Engineer: The surface this nanobody covers is mostly strands and adjoining loops, with exposed aromatic side chains alongside histidines and aspartates. It belongs to a bulb-type lectin domain-containing protein from gobies (Gobiidae).

The target sequence is MRALQSHSRPTLTLTCALCRTMSRTSISTNQELRCGEFIESLNGEYYAIMQHDSNMVVYKRDHGPVWATGTNQCSGTRLVVQSDGDLVLFDSEKSVVWHSCSHVEPLSSTMRLTMCNNGELCLDNDGDTIWSSRANVEEKKK

The starting nanobody, numbered sequentially rather than by an antibody scheme, is QVQLQESGGGLVQAGGSLRLSCAASGSVSSILEGGWYRQAPGKQREFVAISPGVLELYAGSVKGRFTISRDNAKNTVYLQMNSLEPEDTAVYYCNVYVNNKQYWGQGTQVTVSA

Structure prediction before any mutation:
Amino acid sequence: MRALQSHSRPTLTLTCALCRTMSRTSISTNQELRCGEFIESLNGEYYAIMQHDSNMVVYKRDHGPVWATGTNQCSGTRLVVQSDGDLVLFDSEKSVVWHSCSHVEPLSSTMRLTMCNNGELCLDNDGDTIWSSRANVEEKKK
Amino acid sequence: QVQLQESGGGLVQAGGSLRLSCAASGSVSSILEGGWYRQAPGKQREFVAISPGVLELYAGSVKGRFTISRDNAKNTVYLQMNSLEPEDTAVYYCNVYVNNKQYWGQGTQVTVSA
């Protein structure tokens, strides 16, 4: 009766301290990035940062900014992944400062915003890309 | 009102080092973001470095040679510039976010002679 191992497989228990030193690569439905927060690509080359100047910016490490919402003269405070498939930058008054215009499909609890290794900030619905930071947004609508 | 004072520029020979400072004065809160940009004669202002929160990100042309840092006790942002090259010659501008507003320095000249 006492042959119970005190340790399960060492999957993520030891990595709780490592999680505090590692950045997230994505956020999911109803999560948000607040000023100063970011997501990082798995290869460590790209960062999507919600800046205190209200601008949401993708940087390539050792290069500089490669994409932005262009909202640096606005009052945005948080970028939200909504269940309706829209990616929305809100101010403190809950007014929309910017949005991805990707909210044409049914509600979903499986949205995910990922800083991808290829430098795109991608919004997926259950694994299907519904928006990305590339200039050809209209070609990605359904 | 917040004012920025830049200092630490000047003339230096190639291979030398300079440390730029950008001090915020007035009724200042903690600096939450700091950055450095530069403009060479006849060119557009270009990104050099930014420190949003705990990150430090650099332009490719300065990677490994320049280091941005911040001292919130002194409300100052720094740019340590090592292994300077003539191509680094420019007016350097600091940019800080403090008191819920962005501020720009007036610029400081850095000249790197061959």
């Amino acid at each position: 009766m006492r042959a119970l191992q005190s340790h399960s497989r060492p999957t993520l228990t030891l990595t709780c301290a490592l999680c505090r030193t590692m950045s997230r690569t994505s956020i999911s439905t109803n999560q948000e990035l607040r000023c100063g927060e970011f997501i990082e690509s798995l290869n460590g080359e790209y960062y999507a940062i919600m800046q205190h100047d209200s601008n949401m910016v993708v940087y390539k490490r050792d290069h500089g900014p490669v994409w932005a919402t262009g909202t640096n003269q606005c009052s945005g405070t948080r970028l939200v992944v909504q269940s309706d498939g829209d990616l929305v930058l809100f101010d403190s008054e809950k007014s929309v400062v910017w949005h991805s215009c990707s909210h044409v499909e049914p509600l979903s609890s499986t949205m995910r915003l990922t800083m991808c290794n290829n430098g795109e900030l991608c919004l997926d619905n259950d694994g299907d890309t519904i928006w990305s930071s590339r200039a050809n947004v209209e070609e990605k609508k359904k | 009102q917040v004012q920025l004072q830049e200092s630490g520029g000047g003339l230096v020979q190639a291979g030398g080092s300079l440390r730029l400072s950008c001090a915020a004065s007035g009724s200042v809160s903690s600096i939450l973001e700091g950055g450095w940009y530069r403009q060479a004669p006849g060119k557009q202002r270009e990104f050099v470095a930014i420190s949003p929160g705990v990150l430090e990100l650099y332009a490719g042309s300065v990677k490994g040679r320049f280091t941005i840092s911040r001292d919130n006790a002194k409300n100052t942002v720094y740019l340590q510039m090592n292994s300077l090259e003539p191509e680094d010659t420019a007016v350097y501008y600091c940019n800080v976010y403090v008191n819920n507003k962005q501020y720009w320095g007036q610029g400081t000249q850095v000249t790197v002679s061959a």

Analyst: All structures and binding effects here are predictions from modelled interfaces, not measurements.

Engineer: In CDR3, binder Y97 rests against target H52. Quick sanity check on Y97F: gain, loss, or wash?

Analyst: A predicted wash. Phenylalanine still meets target H52, so the hydroxyl seems dispensable in this setting. The starting sequence remains the working design.

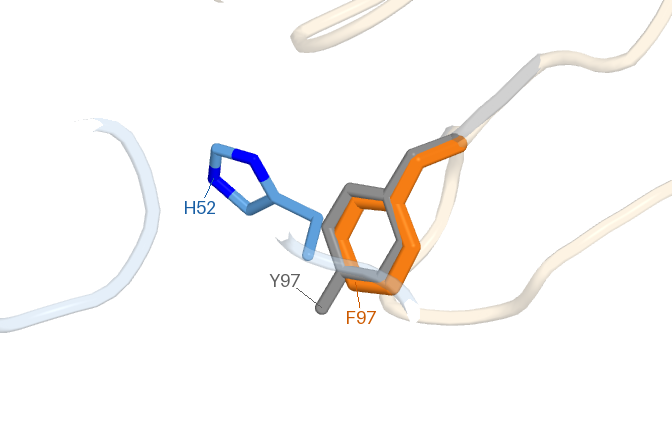
Y97F beside target H52, with the old binder laid onto the new pose, the old side chain gray, the new one orange and the target blue. In every panel, a dashed line is a polar contact in that particular model; only those that persist from model to model count as bonds in the text.

Engineer: Binder E33, in CDR1, touches target Q51 and H52, hydrogen-bonds to the latter's backbone, and lies near target D53. Does E33Y give better affinity than the working design has?

Analyst: No, far poorer predicted affinity, with no reliable placement of the binder. The ring may be too bulky to sit where glutamate does.

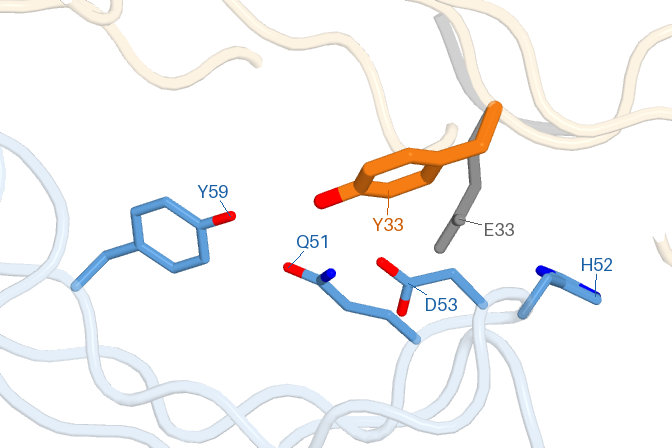
E33Y overlaid on the earlier pose, near target Q51, H52 and D53.

Engineer: Binder I50, in CDR2, touches target Y59, and binder Q102, in CDR3, touches target D53. In what direction, if any, would I50E and Q102Y move binding, together with E33R and Y97L beside target H52?

Analyst: Steeply downward, in the prediction, and no dependable pose emerges. Putting a charge against target Y59 could be costly, but the substitutions can't be judged separately.

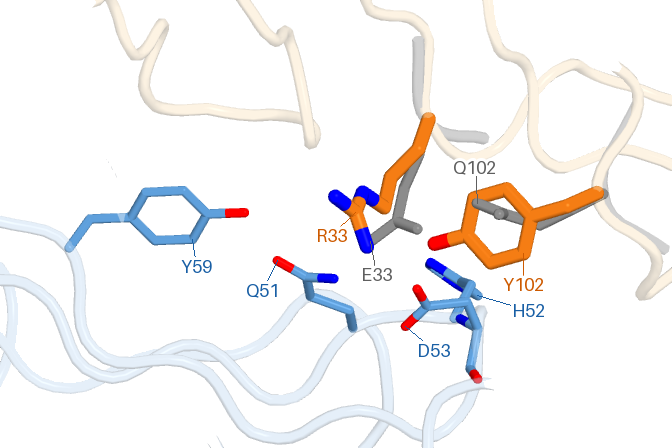
E33R and Q102Y overlaid on the earlier pose, near target Q51, H52, D53 and Y59.

Engineer: Binder L55, in CDR2, nestles against target F38, Y47 and I49. Is it true that L55G would leave binding unaffected?

Analyst: No, predicted binding drops sharply, and the pose becomes uncertain. Glycine has no side chain to cover that hydrophobic patch, and it may also loosen the loop.

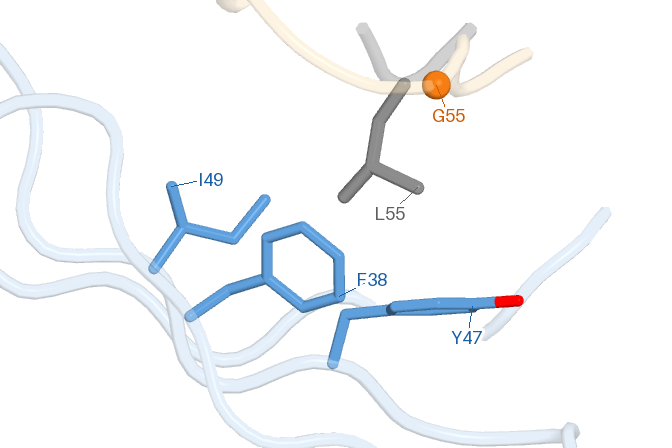
L55G overlaid on the earlier pose, near target F38, Y47 and I49.

Engineer: Back to binder E33, bonded to the backbone of target H52 and close to target D53. Is E33Q a gain, loss, or wash?

Analyst: A predicted gain, and E33Q enters the working design. Glutamine keeps the hydrogen bond and packing with target H52, though not the contact with target Q51. The neutral amide probably relieves repulsion from the aspartate while preserving glutamate's reach.

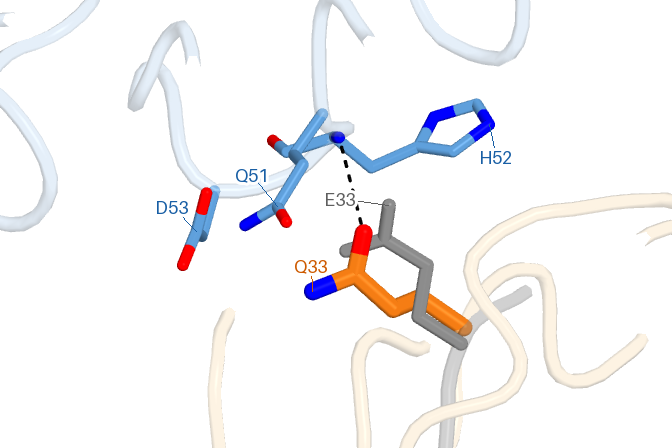
E33Q with target Q51, H52 and D53.

Engineer: Binder Y97 still leans on target H52. With E33Q in place, does Y97F give better affinity?

Analyst: No, predicted affinity is much poorer, and the variant has no trustworthy pose. The same substitution is neutral in the starting design, so its effect appears to depend on context. The contacts don't explain why.

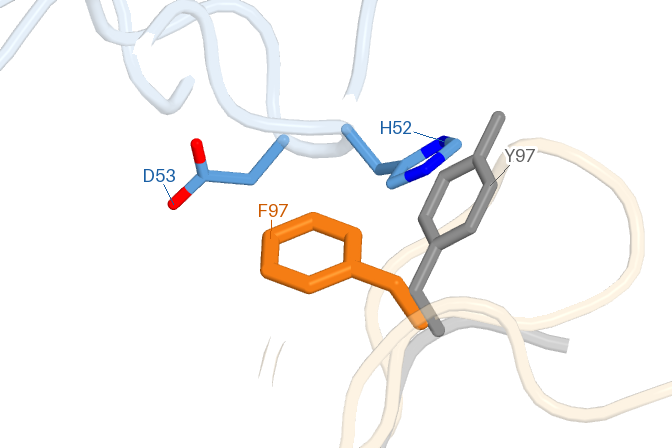
Y97F overlaid on the earlier pose, near target H52 and D53.

Engineer: Binder L32, in CDR1, also lies against target H52. Which way, if any, would L32S move binding?

Analyst: Far downward, as modelled, leaving the new contacts uncertain. Small, polar serine probably can't replace the nonpolar surface that leucine offers the histidine ring.

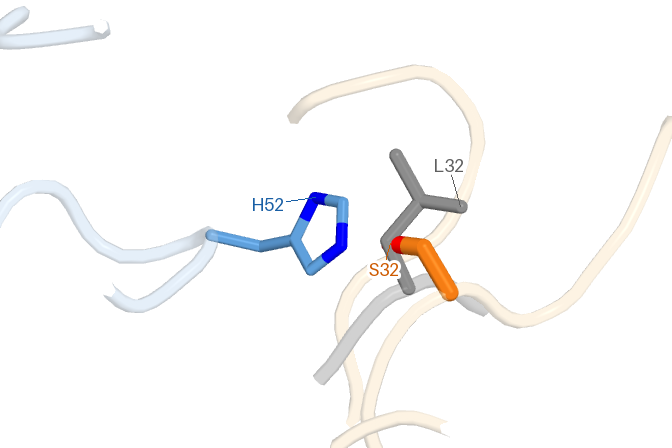
L32S with target H52.

Engineer: Would Y97H, putting a different binder ring against target H52, leave binding unaffected?

Analyst: No, computed binding falls heavily, without a well-defined complex. Histidine is smaller and more polar, so it may pack less well than tyrosine here.

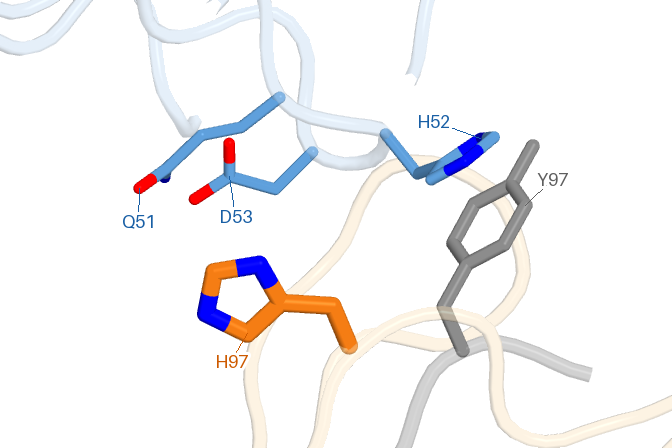
Y97H with target Q51, H52 and D53.

Engineer: Binder I50 sits against target Y59. Quick check on I50W: gain, loss, or wash?

Analyst: A large predicted loss, with no convincing docked arrangement. Tryptophan is hydrophobic too, but it likely overfills a space that suits isoleucine.

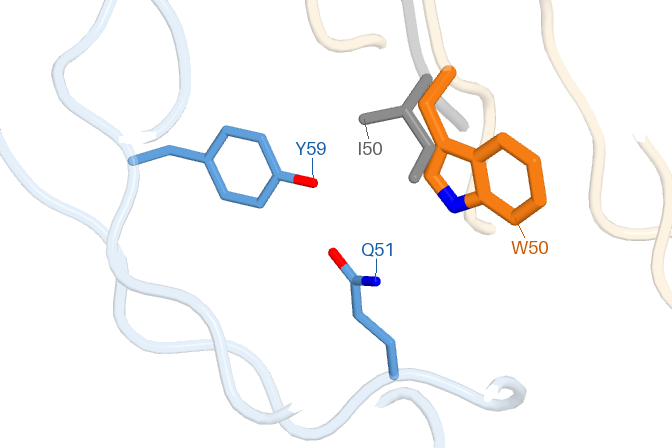
I50W overlaid on the earlier pose, near target Q51 and Y59.

Engineer: Binder P52, in CDR2, contacts target I49. Does P52V improve on the working design's affinity?

Analyst: Yes, predicted affinity is better, and P52V is carried forward. Valine keeps the contact with target I49, and binder Q33 now touches target Q51. Releasing proline's backbone constraint may let the loops settle while keeping this spot hydrophobic.

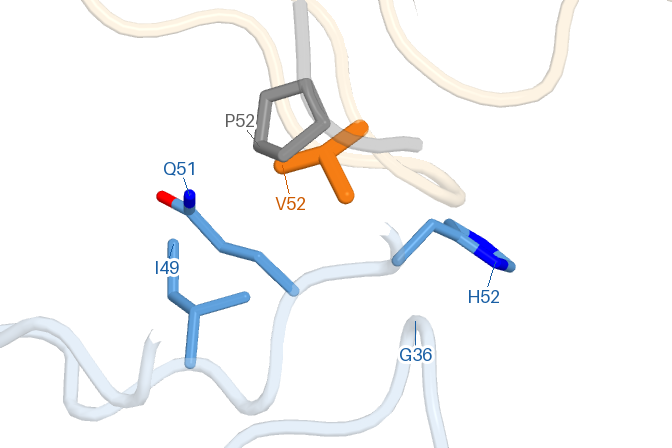
P52V with target G36, I49, Q51 and H52.

Engineer: Binder I50 meets target Y59, and binder L55 covers the hydrophobic patch. Binder E56 has no steady partner, while binder Q102 now hydrogen-bonds to target D53. In what direction would I50Q, L55I, E56T and Q102H together move binding?

Analyst: Strongly downward, by prediction, and the binder's position is unresolved. Disturbed hydrophobic packing or a lost hydrogen bond could be responsible, but this variant isolates neither.

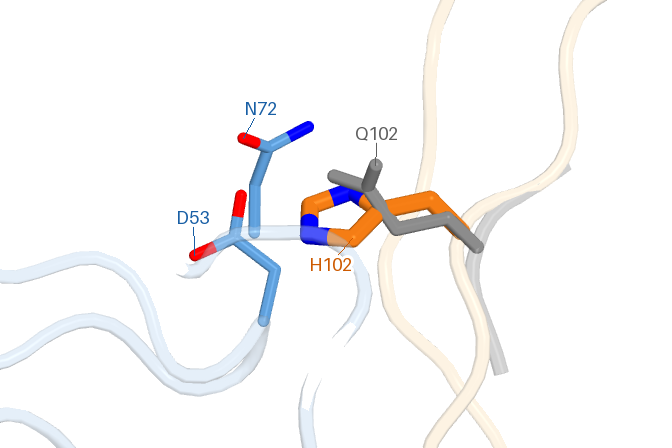
Q102H overlaid on the earlier pose, near target D53 and N72.

Engineer: Binder G53, in CDR2, only grazes target G36. Is it true that G53S would leave binding unaffected?

Analyst: No, predicted binding rises, and G53S joins the working design. Serine fits against target G36 and hydrogen-bonds to its backbone. That apparently outweighs the packing lost between binder Q33 and target Q51, and between binder Q102 and target D53.

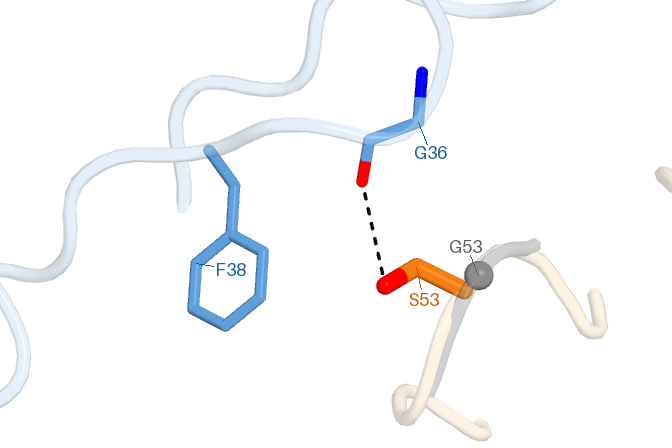
G53S with target G36 and F38.

Engineer: S53P replaces that serine bonded to target G36. Gain, loss, or wash?

Analyst: A large loss in modelled binding. Proline touches target H52 instead, binder Q33 stops packing against that histidine, and binder Y97 bonds to its backbone. Proline can't donate serine's hydrogen bond, and its rigidity may shift the interface unfavorably.

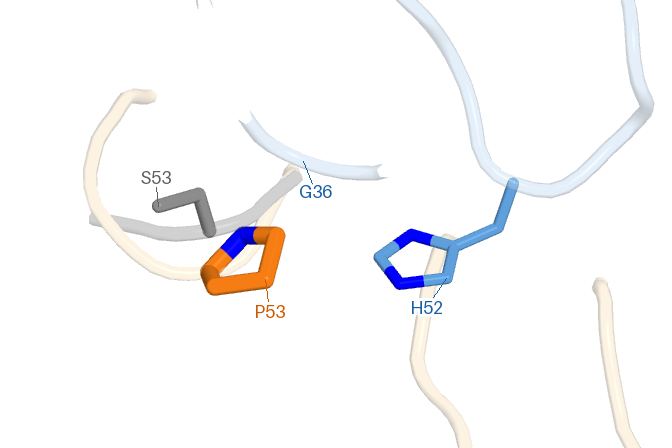
S53P with target G36 and H52, the old binder laid onto the new pose.

Engineer: In CDR2, binder V52 and L55 cover the patch around target I49, binder L57 touches target Y47 and Y59, and binder Y58 pairs backbones with target H63. Do V52M, L55I, L57P and Y58P together give better affinity?

Analyst: No, expected affinity is far poorer, and no credible pose is found. Prolines lack a backbone amide hydrogen and could distort the stretch that pairs with the target, though the other substitutions may contribute.

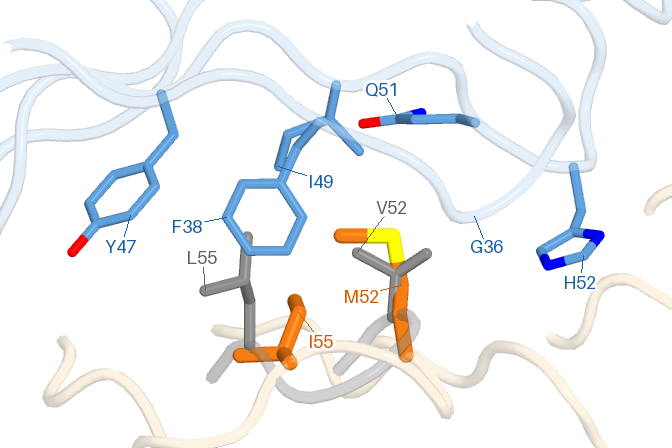
V52M and L55I overlaid on the earlier pose, near target F38, Y47 and I49.

Engineer: Binder S30, in CDR1, has no stable contact, and binder V54, in CDR2, touches target F38. Binder Y58 pairs with target H63, and binder Y97 now touches target H52 and D53. Which way would S30R, V54R, Y58R and Y97F together move binding?

Analyst: Upward, in the prediction, and all are carried forward. Binder R54 keeps the contact with target F38 and hydrogen-bonds to the backbone of target R20. Binder R58 retains the backbone pairing and adds a salt bridge to target D62. Binder F97 touches only target H52, and binder R30 has no steady partner. The new polar links plausibly help, but no substitution earns the credit alone.

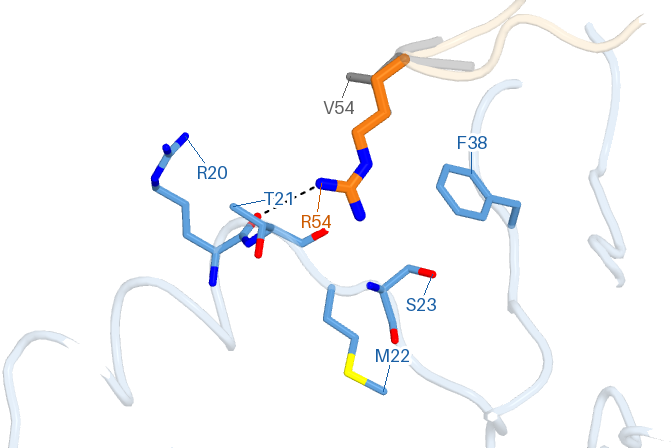
V54R with target R20, T21, M22, S23 and F38.

Engineer: Binder Q33 bonds to target H52, binder V52 touches target I49, binder R58 bridges to target D62, and binder Q102 just brushes target D53 and N72. Would Q33Y, V52P, R58Y and Q102S together leave binding unaffected?

Analyst: No, predicted binding drops a long way, with no clear binding geometry. Tyrosine at binder position 33 and proline at 52 each compare poorly in single substitutions, so both are suspects.

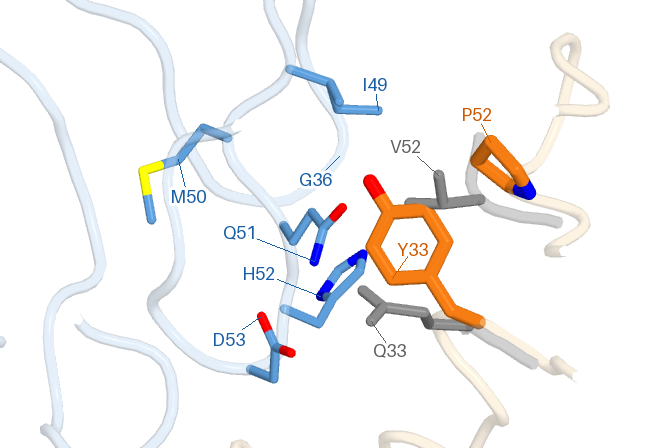
Q33Y and V52P overlaid on the earlier pose, near target I49, Q51, H52 and D53.

Engineer: Take those same contacts at binder V52, R58 and Q102, plus binder F97 against target H52. Are V52I, R58Y, F97Y and Q102E together a gain, loss, or wash?

Analyst: A computed wash, so the working design stands. Binder I52 reaches target G36, Q51 and H52 as well as I49, while binder S53 stops packing against target G36. Binder Y58 keeps the backbone pairing without the salt bridge, binder Y97 meets target H52, and binder E102 skims target N72. Added packing may offset the lost contacts.

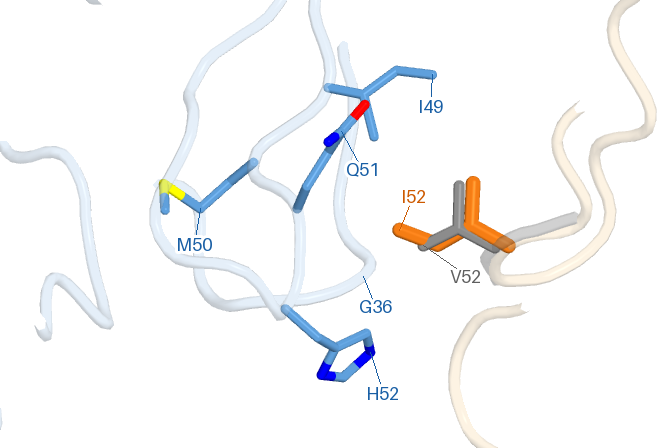
V52I with target G36, I49, Q51 and H52.

Engineer: Which design comes out best overall?

Analyst: The one carrying S30R, E33Q, P52V, G53S, V54R, Y58R and Y97F. Its predicted binding is far better than the starting nanobody's, and its interface is modelled with confidence.

Its sequence is QVQLQESGGGLVQAGGSLRLSCAASGSVSRILQGGWYRQAPGKQREFVAISVSRLELRAGSVKGRFTISRDNAKNTVYLQMNSLEPEDTAVYYCNVFVNNKQYWGQGTQVTVSA

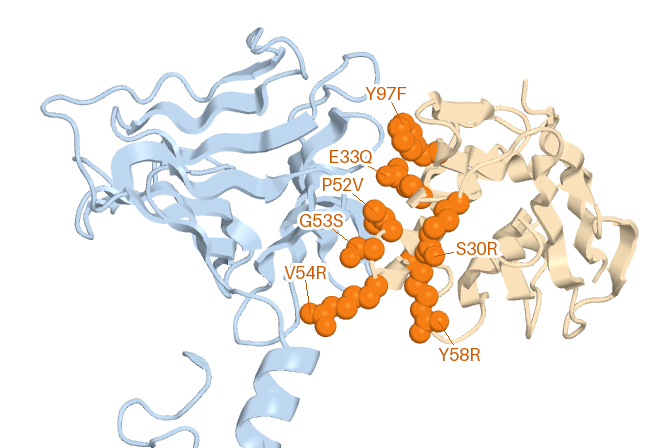
The final complex, with the target pale blue, the binder pale orange and side chains that differ from the start as orange spheres.

Engineer: What does this target want from a binder?

Analyst: The predictions favor a hydrophobic center, with binder I50, V52, L55 and L57 in CDR2 and framework F47 covering target F38, Y47, I49 and Y59. Around target H52, they favor leucine at binder position 32 and a neutral amide at 33. Binder position 97 takes tyrosine or phenylalanine, though phenylalanine depends on context.

At the edges, they favor a small hydrogen-bond donor at binder position 53, facing target G36. Arginines at binder positions 54 and 58 reach the backbone of target R20 and the charge of target D62, although their support comes only from combined substitutions.

They argue against an acid at binder position 33, bulky rings at 33 or 50, shrinking the leucines at 32 or 55, histidine at 97, and proline at 52 or 53. Less certainly, they also disfavor prolines where the binder's backbone pairs with target H63.